The target is a DUF2783 domain-containing protein from Nocardioides.

Target sequence: MNTTTETSRGLSSAELDELYSLLSAGLTAAGDEQTSMVLARLALLLMHEVGDKERVHAAIQDALAPW

Starting nanobody, numbered sequentially along the chain: QVQLVESGGGLVQAGGSLRLSCAVSGRTDRILQMGWFRQAPGKEREFVATIIWPDGDTLYADSVKGRFTISRDTAKNMVFLQMNSLKIEDTALYYCAVKKLRPRGSESPRGLSEYWGQGTQVTVSS

Backbone model:
């Protein structure tokens, strides 16, 4: 199932809330015209960290669906 | 395991209002998004409204814009649908749904789990 040699630990709910708040504040400070560019860079950085084509493909599809 | 329980449905005359509630219980951490859907007899389930859980951003189906309002109470893990100016075509079984972020380490490539309630009936009469 999970292995200890891969960092398979996910974010806790508290960590996720904190990081989301950090991102939201940063986007507000950067301004509306920067939002798309910042989010695109973040997505590419996170795709790199995930490092798994199938998981990234699924995440893109989830994000593009209105639900 | 997550349970969703809808309430607030009923019979109402056209032009009237109803407010639906949905309570989420069980494992309520990591909620990304909640929404309302509806299904009339013989038709496919259709999207009604959704709310992004952390920031409250909303999206509505065109058929309900201006008449329905989705809202949330994050402390109580509840989502609501205020339905005003109801029309006969709004008659349907209304479902609450939640999308949660999966814990890391799942074998699924999908990062989201999806759970549904049993629905609450809304019947609009002329």
């Amino acid at each position: 199932m999970n292995t200890t040699t891969e960092t398979s630990r996910g974010l806790s709910s508290a960590e996720l809330d904190e990081l989301y708040s950090l991102l939201s504040a940063g986007l507000t400070a950067a301004g509306d015209e920067q939002t798309s560019m910042v989010l695109a860079r973040l997505a590419l950085l996170l795709m790199h960290e995930v490092g798994d084509k199938e998981r990234v493909h699924a995440a893109i599809q989830d994000a593009l669906a209105p639900w | 395991q997550v349970q969703l329980v809808e309430s607030g449905g009923g019979l109402v005359q056209a032009g009237g209002s109803l407010r639906l509630s949905c309570a989420v219980s069980g494992r309520t951490d990591r909620i990304l998004q909640m929404g309302w859907f509806r299904q009339a007899p013989g038709k496919e389930r259709e999207f009604v409204a959704t709310i992004i859980w952390p920031d409250g951003d909303t999206l509505y189906a065109d058929s309900v814009k201006g008449r329905f309002t989705i809202s949330r109470d994050t402390a109580k893990n509840m989502v609501f649908l205020q339905m005003n100016s109801l029309k006969i075509e709004d008659t349907a079984l209304y479902y609450c749904a939640v999308k949660k972020l999966r814990p890391r380490g799942s074998e699924s490539p999908r990062g989201l789990s999806e759970y549904w309630g049993q629905g609450t009936q809304v019947t609009v009469s002329s």

Every structure and binding effect here is computed, a judgment from how a model rates the predicted interface rather than a measurement.

Q: The starting nanobody has no reliable pose, so its CDR1 residue D29 has no assignable contacts. What does D to S at position 29 do?

A: It is predicted to improve binding, and this mutant becomes the running best. S29 only grazes the target's D17. Removing a negative charge near that aspartate may relieve repulsion.

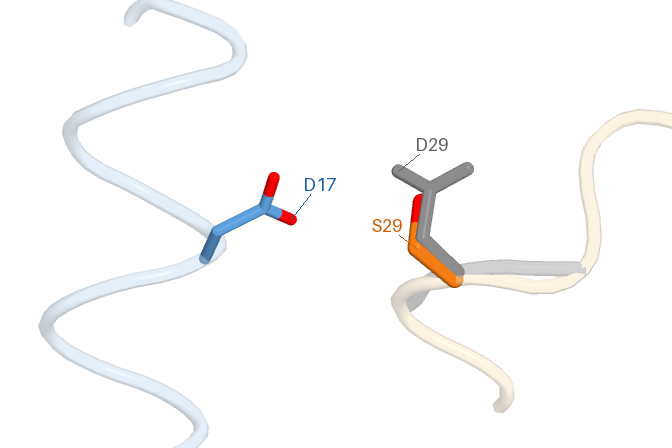
D to S at position 29 near target D17, with the old binder laid onto the new pose, the old side chain gray, the new one orange and target residues blue. These views use one predicted model apiece and draw its polar contacts as dashes; the text counts only contacts that most of the models share.

Q: The binder's L32, also in CDR1, makes no consistent contact with the target. How does L to A at position 32 fare?

A: The substitution is predicted to be helpful and joins S29 in the running best. A32 has no stable contact either, but the binder's R30 now packs against target D17. The benefit is probably indirect, with the smaller side chain letting the loop settle differently.

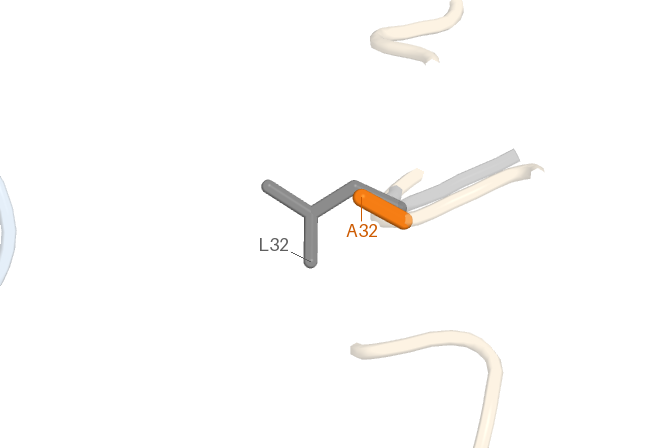
L to A at position 32, with no target residue close enough to be drawn.

Q: In CDR2, L59 rests against the target's P66. What follows from L to M at position 59?

A: The swap is predicted to be harmless, without a gain, so the running best stands. M59 also packs on P66, and either nonpolar side chain seems able to cover the proline ring.

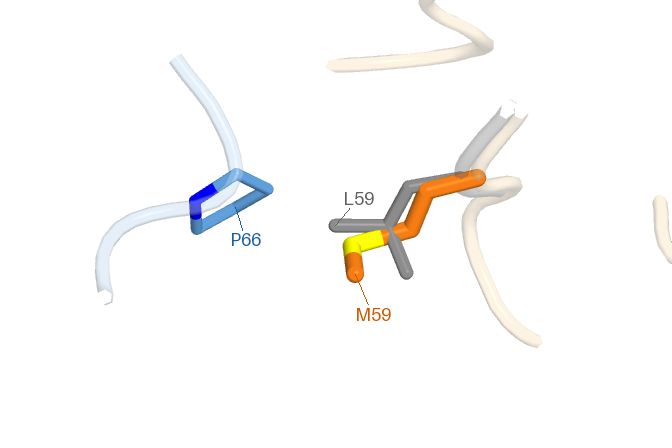
L to M at position 59, beside target P66.

Q: Another CDR2 residue, D55, packs against the target's T35. What is the effect of D to T at position 55?

A: Binding is predicted to improve, and T55 is carried into the running best. It lightly touches target L27, T35 and L39. Such faint contacts explain little, but a neutral threonine plausibly suits this largely nonpolar patch better than a carboxylate, which is costly to shield from water.

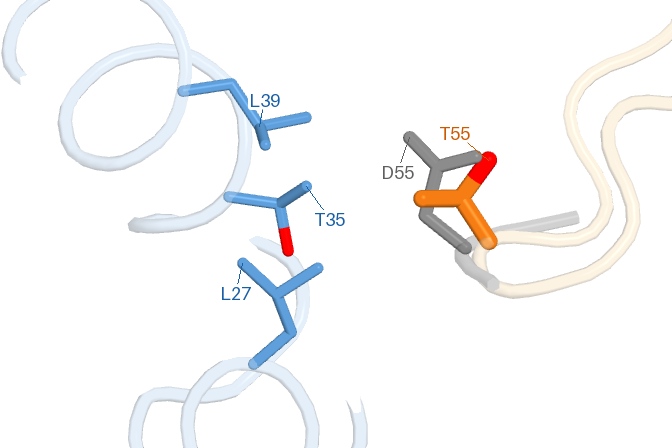
D to T at position 55, with target L27, T35 and L39.

Q: P103 in CDR3 lies against the target's helical residues S13 and L16. What happens with P to E at position 103?

A: This is predicted to impair binding and is not kept. E103 packs on S13 and hydrogen bonds to it, and the binder's R30 gains contact with target Y20, but position 103 no longer packs on L16. Proline's nonpolar ring and loop stiffening may be worth more than the new bond.

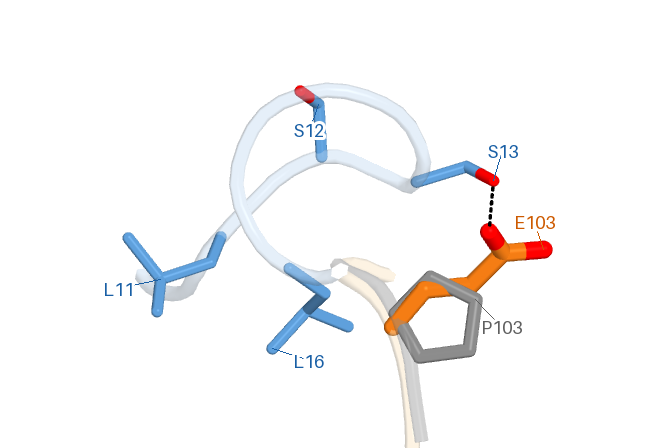
P to E at position 103, with target L11, S12, S13 and L16.

Q: The binder's G35, in CDR1, just brushes W67, the last residue of the target sequence. What comes of G to N at position 35?

A: It is predicted to be very harmful, and glycine stays. The mutant has no trustworthy pose from which to read contacts. A likely reason is that glycine, lacking a side chain, leaves room for the bulky tryptophan ring.

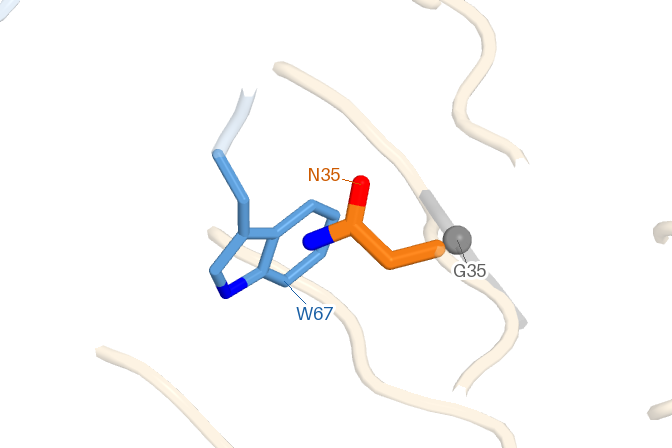
G to N at position 35 near target W67, with the mutant laid onto the earlier design's pose.

Q: R110 in CDR3 packs on the target's A58 and forms a salt bridge with its D62. How does R to K at position 110 compare with the running best?

A: It is predicted to leave binding about the same and is not adopted. K110 keeps the positive charge but holds no lasting contact with the target, which suggests that the salt bridge contributes little.

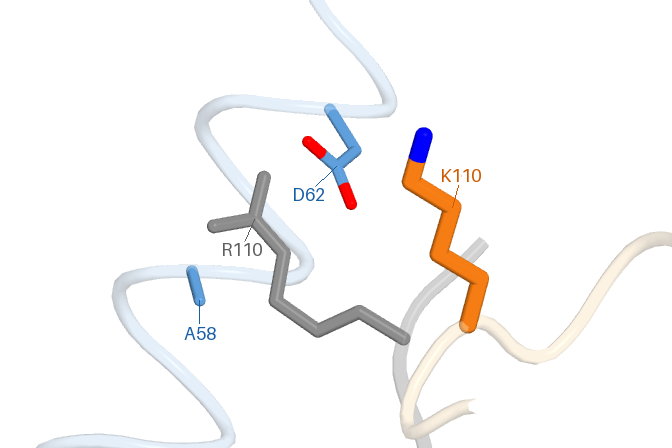
R to K at position 110, with target A58 and D62.

Q: The CDR3 residue K99 packs against target W67 and hydrogen bonds to its backbone. What does K to E at position 99 do?

A: The substitution is predicted to impair binding severely, so lysine is retained. E99 still packs on W67, but the hydrogen bond is gone. The binder's Q33 also loses its bond to the backbone of target P66, and its F47 and L59 lose their packing on that proline. A new hydrogen bond from binder S29 to target D17 does not compensate. Lysine's amine probably secures the target's tail in a way that a carboxylate cannot.

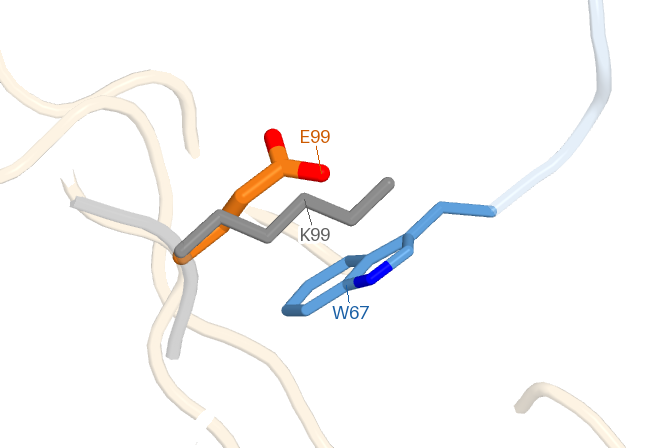
K to E at position 99, beside target W67.

Q: R104 in CDR3 packs along the target's G10, L11 and S12. It hydrogen bonds to the G10 backbone, pairs backbone to backbone with L11 and forms a salt bridge with target E15. What about R to K at position 104?

A: This mutant is predicted to be harmless but no better, and the running best is unchanged. K104 preserves the packing and the backbone pairing with L11, while giving up the G10 bond and the salt bridge. Those lost interactions therefore appear dispensable.

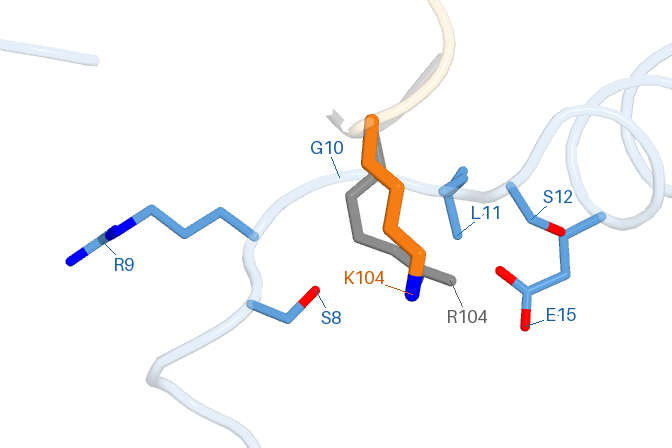
R to K at position 104, with target S8, R9, G10, L11, S12 and E15.

Q: The running best still has L59 packed on target P66. What results from L to A at position 59?

A: Little change in binding is predicted, and leucine remains. A59 makes only glancing contact with P66. Since methionine and alanine are both tolerated, close packing from this position seems optional.

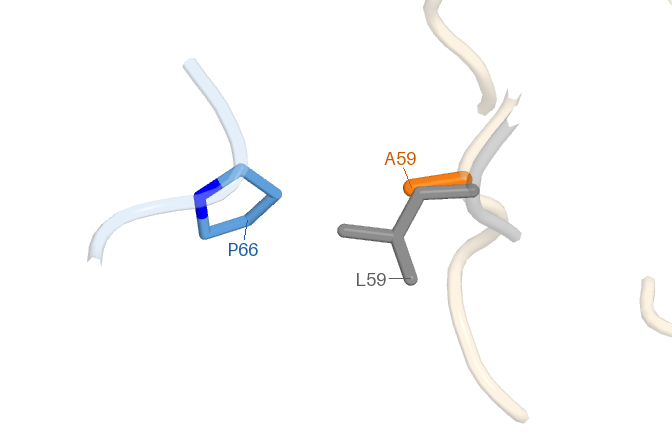
L to A at position 59, beside target P66.

Q: P109 in CDR3 has no regular contact with the target. How does P to D at position 109 turn out?

A: It is predicted to be neutral for binding and is not carried forward. D109 finds no steady partner either. The position probably faces solvent, where a charge is easily accommodated.

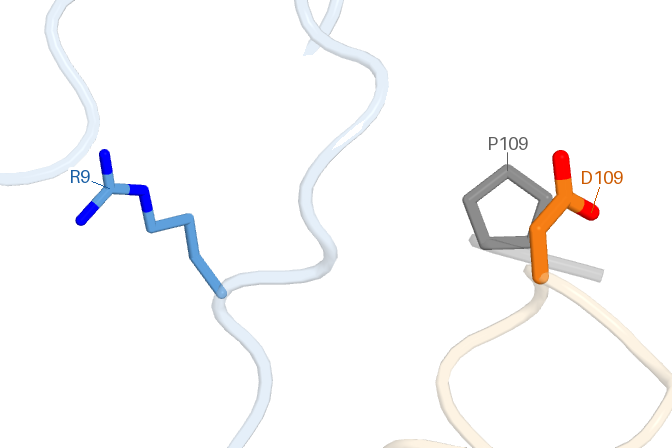
P to D at position 109, with target R9.

Q: The binder's R104 runs along target G10 to S12, bonding to the backbones of G10 and L11 and pairing with the charge of E15. What is the effect of R to P at position 104?

A: Proline is predicted to be harmful, so arginine stays. P104 packs on L11 and S12 but loses the G10 contact, the hydrogen bonds and the salt bridge. Nearby, binder L101 comes off target L16, and binder P103 comes off target S13. Lysine was tolerated while keeping the backbone bond to L11, so the likely problem is proline's backbone, which has no amide hydrogen to donate and restricts the loop's shape.

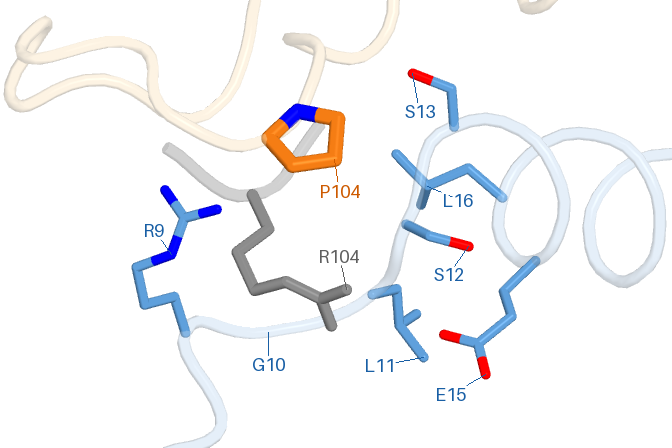
R to P at position 104, with target R9, G10, L11, S12, S13, E15 and L16.

Q: The binder's K99 both lies against target W67 and bonds to its backbone. What follows from K to L at position 99?

A: A large impairment of binding is predicted, and the mutant is dropped. L99 packs on W67 without the hydrogen bond, and the binder's Q33, F47 and L59 again lose their contacts with target P66. Neutral leucine fares much as glutamate did, so charge repulsion alone cannot explain both results. The position seems to need lysine's positively charged hydrogen bond donor.

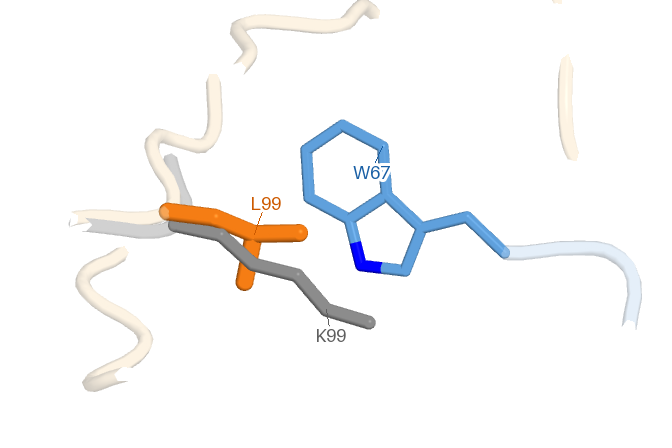
K to L at position 99, beside target W67.

Q: G35 of the binder sits at the edge of contact with target W67. What happens with G to R at position 35?

A: Arginine is predicted to impair binding greatly, leaving the running best as it is. As with asparagine, no dependable pose emerges. Both results fit the idea that an added side chain crowds the space for W67, though a disturbed nanobody fold is also possible.

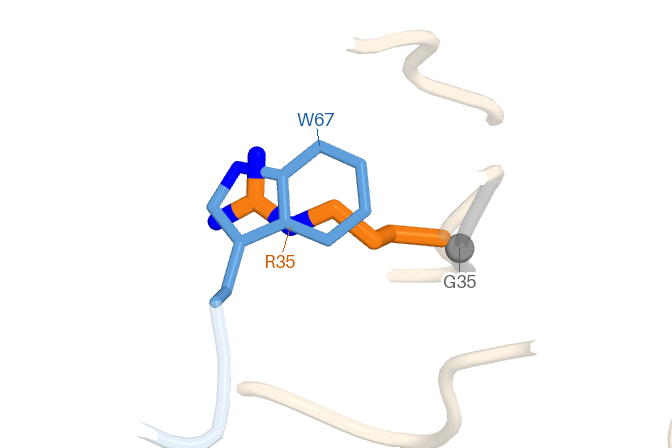
G to R at position 35 near target W67, with the mutant laid onto the earlier design's pose.

Q: The binder's R110 touches target A58 and pairs with target D62. What does R to H at position 110 do?

A: The substitution is predicted to be harmless, with no advantage, and is set aside. H110 makes no persistent target contact, another sign that the interface can do without this arginine.

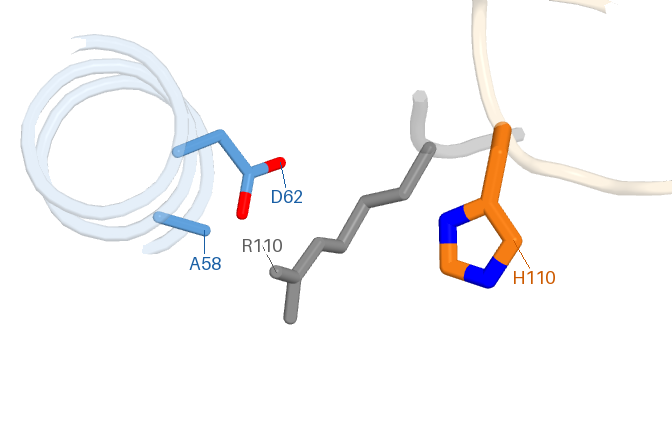
R to H at position 110, with target A58 and D62.

Q: With R110 still against the target's A58 and D62, how does R to Y at position 110 fare?

A: Predicted binding hardly moves, so the running best keeps arginine. Y110 instead packs on the target's R55 and hydrogen bonds to it. This part of the loop can apparently change partners, or have none, with little consequence.

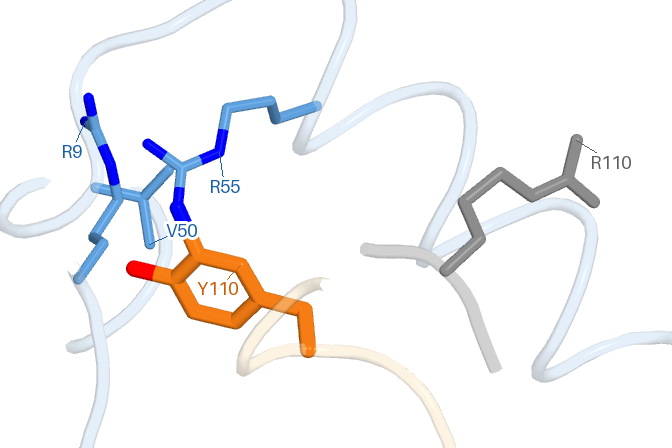
R to Y at position 110, with target R9, V50 and R55 and the old binder laid onto the new pose.

Q: A97, at the base of CDR3, packs on target W67. What comes of A to E at position 97?

A: It is predicted to be highly harmful, and alanine is kept. The model can no longer place the binder with confidence. A longer, charged side chain probably intrudes on the snug site around the tryptophan.

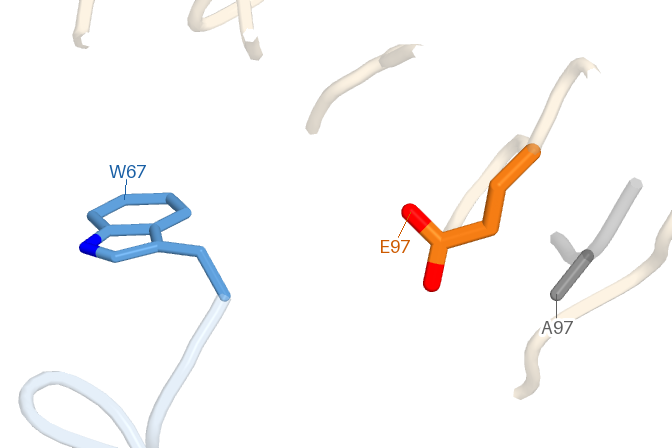
A to E at position 97, beside target W67.

The best design overall carries D to S at position 29, L to A at position 32 and D to T at position 55. It is predicted to bind far better than the starting nanobody, with moderate confidence in the modelled interface.

Final sequence: QVQLVESGGGLVQAGGSLRLSCAVSGRTSRIAQMGWFRQAPGKEREFVATIIWPTGDTLYADSVKGRFTISRDTAKNMVFLQMNSLKIEDTALYYCAVKKLRPRGSESPRGLSEYWGQGTQVTVSS

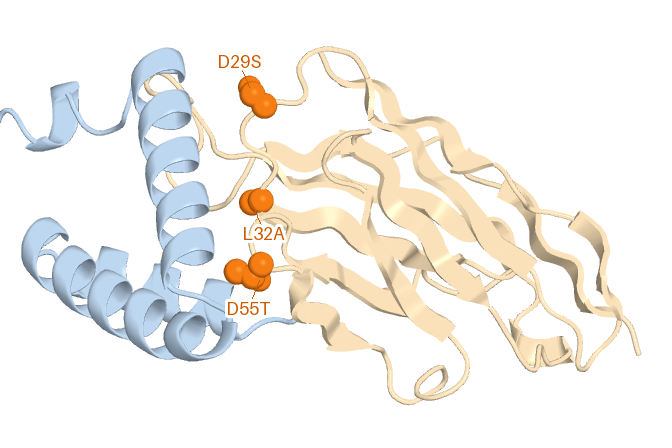
The whole final complex, with the target pale blue, the binder pale orange and the side chains that differ from the start as orange spheres.

Above all, the predictions favor a binder that cradles the target's P66 and W67. The binder's Q33, F37, T50, A97, K99 and E114 surround W67, while its Q33, F47 and L59 engage P66. Of those tested, position 99 needs lysine's bond to the W67 backbone, and position 97 does best with small, nonpolar alanine, as neighboring position 35 does with glycine. Bulk or charge at 35 or 97, and acidic or purely nonpolar replacements at 99, are the things to avoid.

Along the target's G10 to Y20, the predictions favor proline at binder position 103 and a residue at 104 that can pair with the target's L11 backbone, such as arginine or lysine but not proline. The binder's R30, I31, P54 and L101 also contact this stretch but were not varied. Small, uncharged residues are preferred over aspartate at binder positions 29 and 55, and alanine over leucine at 32. Binder positions 59, 109 and 110 tolerate the substitutions tried, with no predicted gain.